The target is S-adenosylmethionine decarboxylase proenzyme from the Parcubacteria group.

Target sequence: MKKKDGKKIRGPKTVFGYHTVLDCYGCDHKAVDSMEICYKYLDDMTALLKMHKQTQPFVVYTDPVKYPDKAGISGWVPVVESGISIHTLTPTDFVSIDVYSCKKYRVEDVKEFTRKVFRPKEIEEKFFLRGEKYVHMSKDEAKKVMARKNRARSRG

Starting binder sequence: VEEKKRRYRRELRRLIREIREKLPGMKTAANFLANILQNVPELSEGMFPRIEKIIAEAQARLAQ

Here is the predicted structure of the unmutated complex.
């Protein structure tokens, strides 16, 4: 079996994706309440992380008259690498953010941009590695699901 | 209510077209208005002031 300098190449990716969750407290009220700022946050985040939008971002506002405890903005953008979502709760200046991607990214880049846009007093962060069983799927199923061209099988 | 929604859709379509034609460097602003246009059918009356403000701000951009 011929390997590309196998002693310097370490094993393949052990997870499908990298999931950052940010819960942001004491955010700037004008940003929390702005559909345009939330839209631009999603759009700029895809560019910052060098991800590829599958659609334009989409944001909606929840009317506090119809849903008193849920007033705020929800938005998302699907990307080839997975997706980014945001939910704000306007009365409490709370912002909840999900960045899920199969492409590695720097969590600190996400946090720095989030601070710039929403200026939270505190960020509660969680981070998950997802899709471990995906990398253990059969060869045929894994090849069918994963992009093949320009991706050599690890050690193959 | 439905008459206002028709006016919002008509004005949003015009603004999107004009921003794309006259302000090509403002692509994100036009795309955001396209998102707002998609929201109009399901708007409650409580949202009308917010949509009107968005429209007014877009009109101001074009008036400069």
């Amino acid at each position: 079996m011929k390997k590309k300098d196998g002693k310097k190449i370490r094993g393949p990716k052990t997870v499908f994706g990298y999931h950052t969750v940010l819960d942001c407290y004491g955010c700037d009220h004008k940003a929390v309440d702005s559909m345009e700022i939330c839209y631009k946050y999603l759009d700029d985040m895809t560019a910052l992380l060098k991800m590829h939008k599958q659609t334009q971002p989409f944001v909606v506002y929840t009317d506090p008259v119809k849903y008193p405890d849920k007033a705020g903005i929800s938005g998302w953008v699907p990307v080839v690498e997975s997706g980014i979502s945001i939910h704000t709760l306007t009365p409490t200046d709370f912002v909840s953010i999900d960045v899920y991607s199969c492409k590695k990214y720097r969590v600190e880049d996400v946090k720095e941009f989030t601070r710039k846009v929403f200026r939270p007093k505190e960020i509660e962060e969680k981070f998950f590695l997802r899709g471990e069983k995906y990398v253990h799927m059969s060869k045929d199923e894994a090849k069918k699901v994963m992009a093949r061209k320009n991706r050599a099988r690890s050690r193959g | 209510v439905e008459e206002k929604k028709r006016r919002y859709r008509r004005e949003l379509r015009r603004l999107i077209r004009e921003i794309r034609e006259k302000l090509p460097g403002m692509k994100t602003a036009a795309n955001f208005l396209a998102n707002i246009l998609q929201n109009v059918p399901e708007l409650s009356e409580g949202m009308f002031p917010r949509i009107e403000k968005i429209i007014a701000e877009a009109q101001a951009r074009l008036a400069q």

Every structure and effect on binding described here is a computed estimate, presumably reasonable but never measured.

Which better describes the binder mutant with T28A, N35D, N39H and R50Q: a stronger binder than the starting design, or a weaker one?

Result: A far weaker one, by prediction, with no reliable bound structure. In the starting binder's second helix, Thr28 hydrogen bonds to target Asp43, while Asn35 and Asn39 bond to the backbone of Val59 in a target strand. Arg50, in the third helix, forms a salt bridge with target Asp33. All these positions change together, so no one substitution can be blamed.

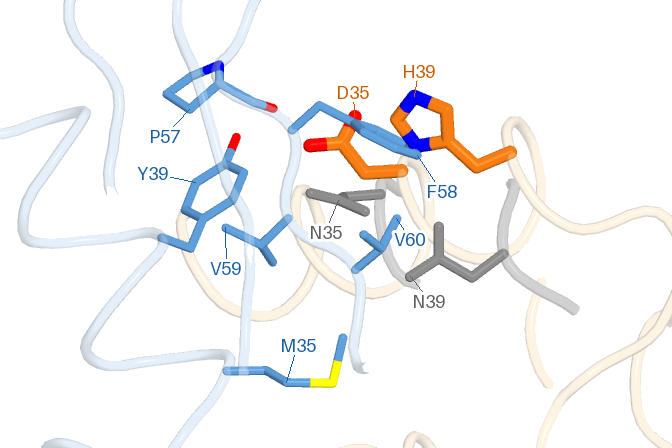
N35D and N39H, overlaid on the earlier pose near target Tyr39, Phe58 and Val59, with old side chains gray, new ones orange and target residues blue. Throughout, dashed lines are the polar contacts of just the one model drawn; the text goes by what most predictions agree on, which may be fewer bonds.

Does the N35G mutant retain less affinity than the current lead, which is still the starting design?

Result: Yes, it is predicted to retain far less, and its placement becomes uncertain. Binder Asn35 rests against target Tyr39 and Phe58 as well as bonding to Val59. Glycine has no side chain for either job and may also loosen the helix.

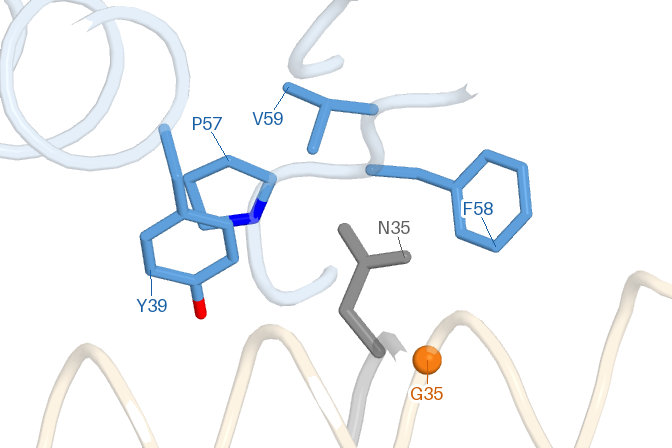
N35G, overlaid on the earlier pose beside target Tyr39, Phe58 and Val59.

Does the F32K mutant hold on to the target more tightly?

Result: Seemingly not; its predicted grip loosens greatly, and no dependable pose emerges. Phe32, in the binder's second helix, lies against Met35, Glu36 and Tyr39 on a target helix. Lysine might pair with the glutamate, but a flexible, charged chain is probably a poor replacement for a broad nonpolar ring.

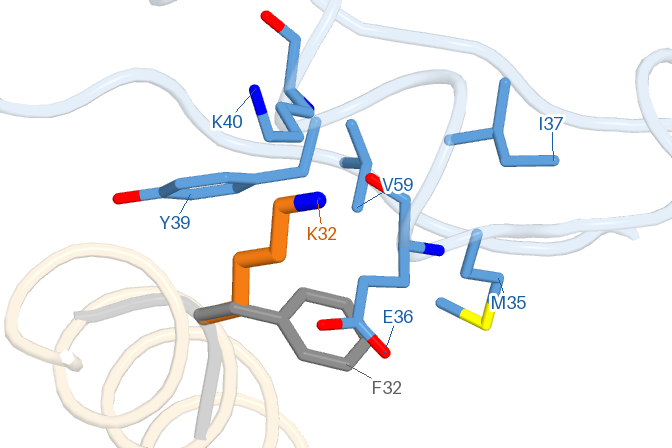
F32K, overlaid on the earlier pose near target Met35, Glu36 and Tyr39.

Would I19F leave the binder binding any differently from the current lead?

Result: Yes, more strongly in the prediction, and this mutant becomes the lead. Position 19 is in the binder's first helix, and neither isoleucine nor phenylalanine keeps steady contact with the target there. Binder Asn39 even loses its contact with target Phe58. The contacts do not explain the gain, though the larger side chain might improve the binder's internal packing.

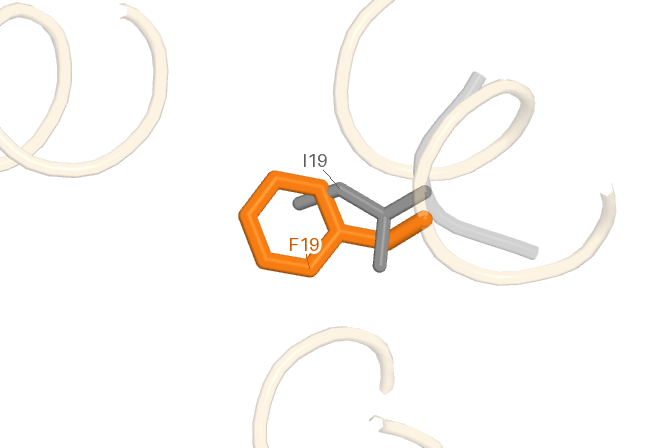
I19F, with no target residue close enough to be drawn.

Does binding get worse or better with F32N?

Result: Much worse, the model suggests, with no trustworthy bound arrangement. Small, polar asparagine probably cannot cover the surface of target Met35 and Tyr39 that binder Phe32 covers.

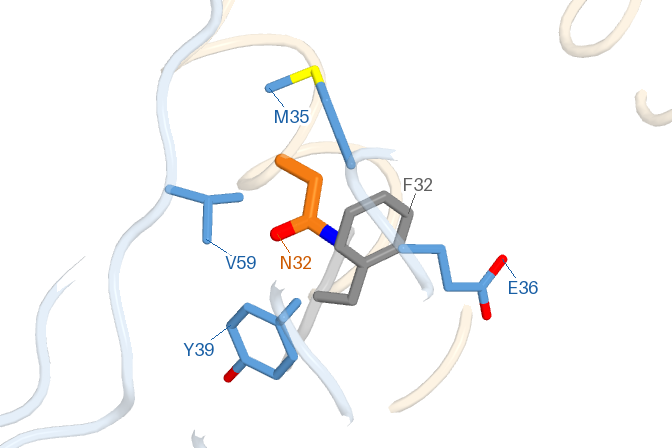
F32N, overlaid on the earlier pose near target Met35, Glu36 and Tyr39.

Is the mutant with F32Y, N35S, R50H and R61E a stronger or a weaker binder than the current lead?

Result: A much weaker one is predicted, and its pose is unreliable. Binder position 32 gains a hydroxyl, position 35 shortens, and the arginines that pair with target Asp33 and Glu36 are removed. Glutamate at binder position 61 could even repel target Glu36. These effects cannot be separated, so tyrosine at 32 remains untested alone.

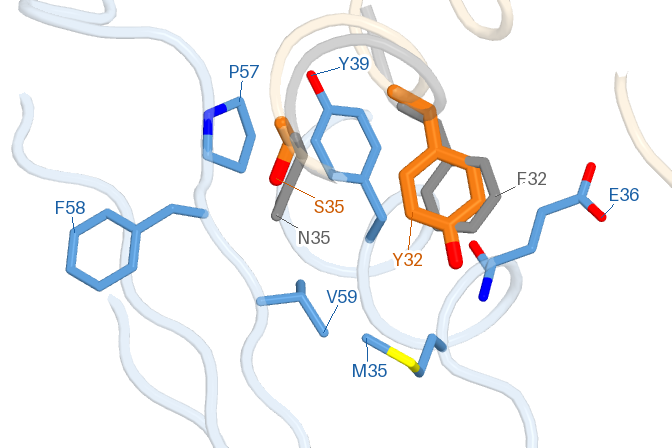
F32Y and N35S near target Met35, Glu36, Tyr39, Phe58 and Val59.

Does the N39Q mutant retain less affinity than the current lead?

Result: No, it is expected to retain about the same, and the lead is unchanged. Binder Asn39 bonds to the backbone of target Val59 and touches Val60. Glutamine keeps that bond and leans on target Phe58 instead, while binder Phe32 picks up contact with Val59. Either amide seems to suit this strand.

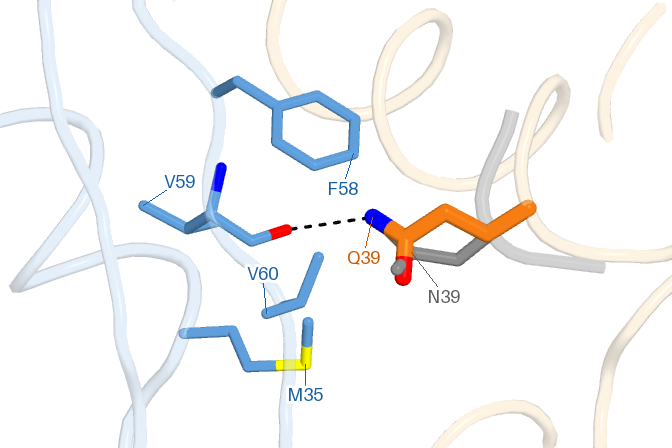
N39Q beside target Phe58, Val59 and Val60.

Does the T28Y mutant grip the target more tightly?

Result: Seemingly not; its modelled grip stays similar, and the substitution is not kept. Binder Thr28 touches target Tyr39 and bonds to Asp43. Tyrosine instead bonds to target Glu36 and lies against Glu36 and Lys40, apparently trading one foothold on this helix for an equivalent one.

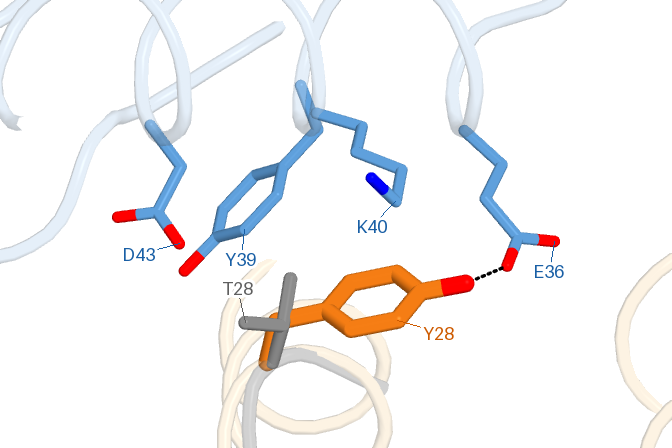
T28Y near target Glu36, Tyr39, Lys40 and Asp43.

Would I54P change how well the binder binds?

Result: Yes, it is predicted to bind more weakly. Ile54, in the binder's third helix, only grazes target Met35, and proline makes no lasting contact. Proline lacks the backbone NH that a helix needs, so the cost may come mainly from disturbing the helix that carries binder Arg50 and Arg61.

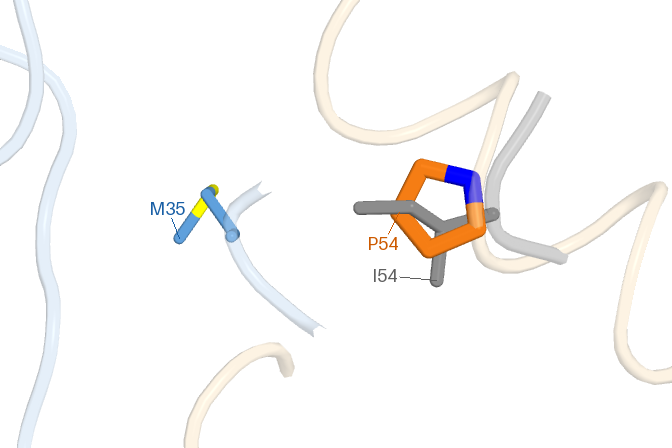
I54P near target Met35.

Is binding worse or better with N35L?

Result: Far worse, according to the prediction. Leucine still sits against target Tyr39 and Phe58, but it loses the contact and backbone hydrogen bond that binder Asn35 makes with target Val59. Binder Gln38 also parts from Phe58. Together with the glycine mutant, this suggests that position 35 needs a hydrogen-bonding group as well as bulk.

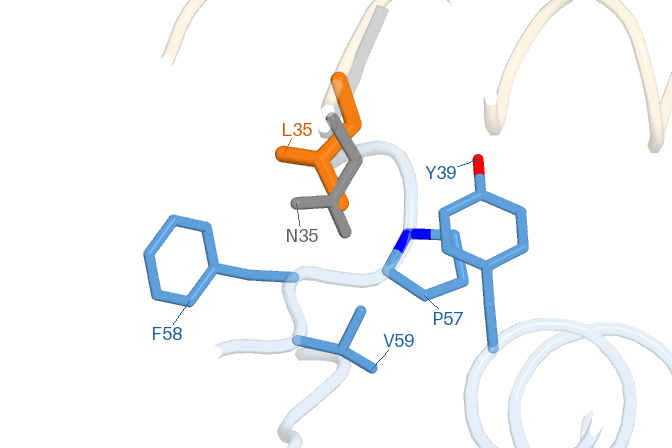
N35L beside target Tyr39, Phe58 and Val59.

Which better describes the F32L mutant: a stronger binder than the current lead, or a weaker one?

Result: A weaker one, as modelled. Leucine touches the same target residues as phenylalanine (Met35, Glu36 and Tyr39), but the surrounding bonds shift. Binder Thr28 lets go of target Asp43, and binder Asn39 moves from the backbone of target Val59 to that of Tyr61. New bonds to target Tyr39 and Lys66 do not make up the difference. Leucine probably preserves some of the nonpolar fit without matching the flat ring.

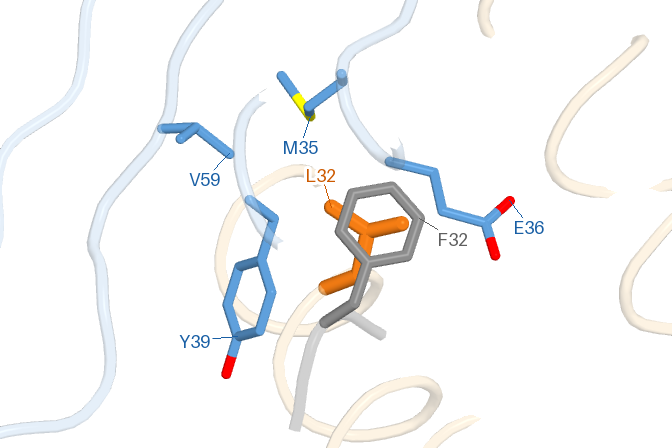
F32L near target Met35, Glu36 and Tyr39.

Does the M47Q mutant retain less affinity than the current lead?

Result: No, it is predicted to have more, and it becomes the lead, carrying I19F with it. Met47, early in the binder's third helix, rests on target Tyr61 and Pro64. Glutamine bonds to the Tyr61 backbone and lies against target Asp63, which also gains a bond from the backbone of binder Gly46. An amide of similar length seems to suit this polar spot, where strand gives way to loop. The gain comes despite lost bonds from binder Thr28 and Asn39.

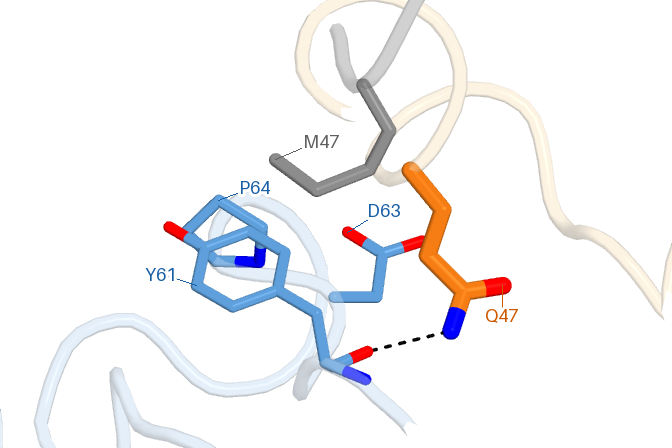
M47Q beside target Tyr61, Asp63 and Pro64.

Does the mutant with T28D, A29N, I36L and Q47N hold the target more tightly?

Result: Seemingly not; its computed grip is far looser. Binder Asn29 bonds to target Glu36 and binder Leu36 settles against target Met35, but binder Asp28 puts a negative charge near target Asp43. The shorter Asn47 bonds to the backbone of target Thr62 instead of Tyr61, and the bond from binder Gly46 disappears. Repulsion and lost reach are both plausible causes, though neither is isolated.

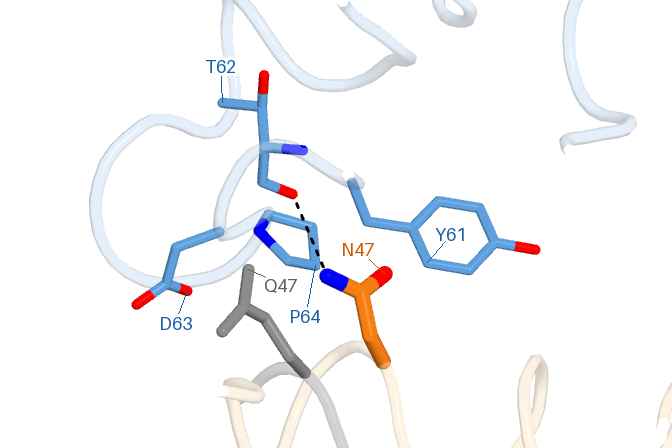
Q47N beside target Tyr61, Thr62, Asp63 and Pro64.

Would N35H, Q47A, R50H and R61H together make the binder bind any differently from the current lead?

Result: Yes, far more weakly by prediction. Binder His35 keeps the bond to target Val59, but Ala47 only brushes target Tyr61, and the bond from binder Gly46 is lost. His50 reaches Tyr61 but gives up target Asp33. Binder His61 loses the salt bridge to target Glu36, and binder Glu57 now sits near that like charge. The losses cluster on the third helix, which suggests, without proving, that the trouble lies there.

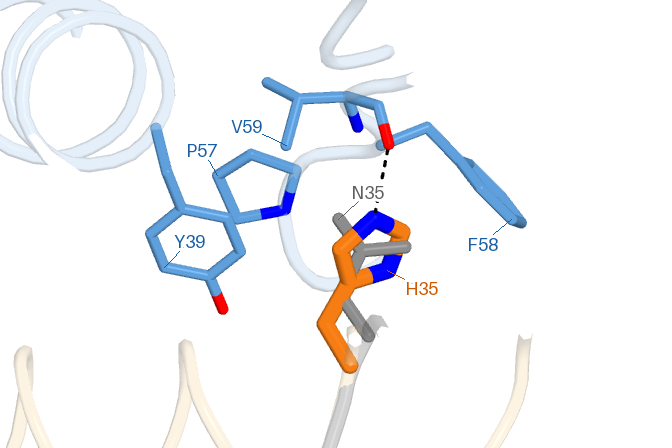
N35H beside target Tyr39, Phe58 and Val59.

Does F32H make binding worse or better?

Result: Worse, the model indicates. Histidine keeps a ring against target Met35, Glu36 and Tyr39 but no longer reaches Val59. Binder Arg50 also leaves target Met35, although binder Asn39 regains its bond to Val59. Like leucine, histidine costs less than lysine or asparagine, suggesting that this position benefits from both a ring and a nonpolar surface.

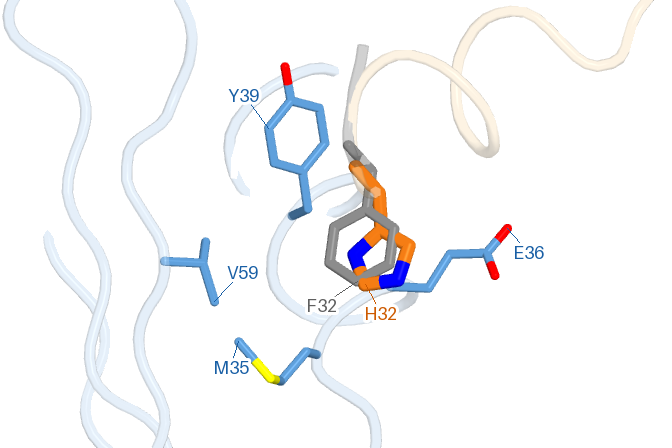
F32H near target Met35, Glu36, Tyr39 and Val59.

Is the mutant with M26E, N35H, N39Q and R50Q a stronger or a weaker binder than the current lead?

Result: A stronger one, by prediction, and it becomes the lead with all of these substitutions. Binder position 26, in a loop, makes no steady target contact before or after. His35 keeps the backbone bond to target Val59 and also nestles against that residue, while Gln39 adds its own bond to the same backbone. Gln50 replaces the salt bridge to target Asp33 with hydrogen bonding and stays against target Tyr61. Binder Lys53 now bonds to Asp33 too, and binder Thr28 regains target Asp43.

No single substitution can take the credit. N39Q alone was neutral in an earlier lead, and N35H and R50Q each appeared in a much weaker combination, so a poor combination need not condemn all its parts.

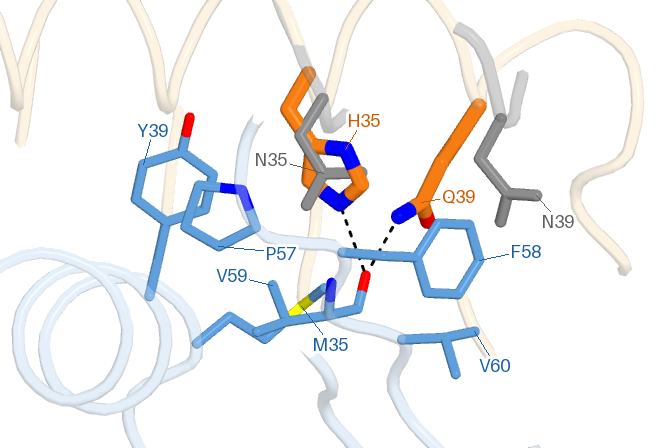
N35H and N39Q near target Tyr39, Phe58, Val59 and Val60.

Does the K27E mutant retain less affinity than the current lead?

Result: No, its predicted affinity is about the same, and the substitution is not kept. Neither lysine nor glutamate at this position in the binder's second helix steadily touches the target, which probably explains why reversing the charge matters so little.

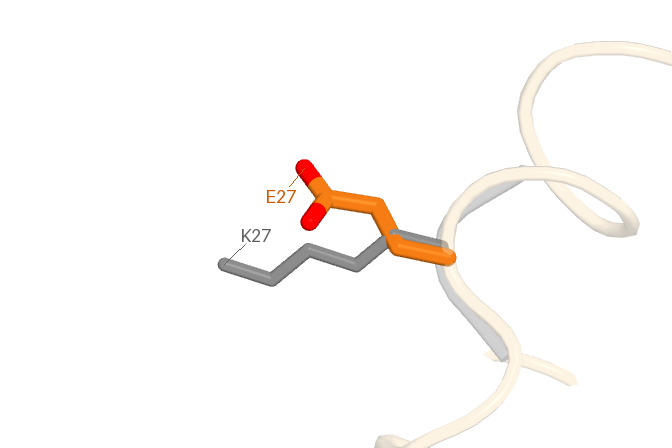
K27E, with no target residue close enough to be drawn.

The best design overall carries I19F, M26E, N35H, N39Q, M47Q and R50Q. It is predicted to bind far better than the starting design, and its interface is modelled with confidence.

Final binder sequence: VEEKKRRYRRELRRLIREFREKLPGEKTAANFLAHILQQVPELSEGQFPQIEKIIAEAQARLAQ

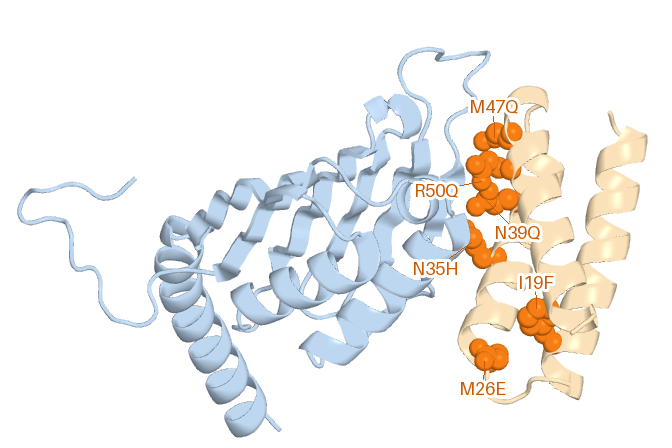
The whole final complex, with the target pale blue, the binder pale orange and side chains that differ from the start shown as orange spheres.

Against this target, the predictions favor a nonpolar center flanked by hydrogen bonds. On the binder's second helix, position 32 does best with phenylalanine, covering target Met35, Glu36 and Tyr39. Position 35 calls for a side chain that both fits against target Tyr39 and Phe58 and bonds to the Val59 backbone, as asparagine and histidine do. Position 39 accepts either amide, and position 28 accepts threonine or tyrosine.

On the third helix, the predictions prefer glutamine to methionine at 47, where it reaches the backbone of target Tyr61. The best design also meets target Asp33 with Gln50 and Lys53, and target Glu36 with Arg61, although none of these is tested alone. Away from the interface, phenylalanine is favored at binder position 19.

The predictions argue against smaller or more polar residues at binder position 32, glycine or leucine at 35, and proline at 54. More tentatively, since the evidence comes from combined substitutions, they discourage shortening the side chain at 47 and placing acidic residues near target Glu36 or Asp43.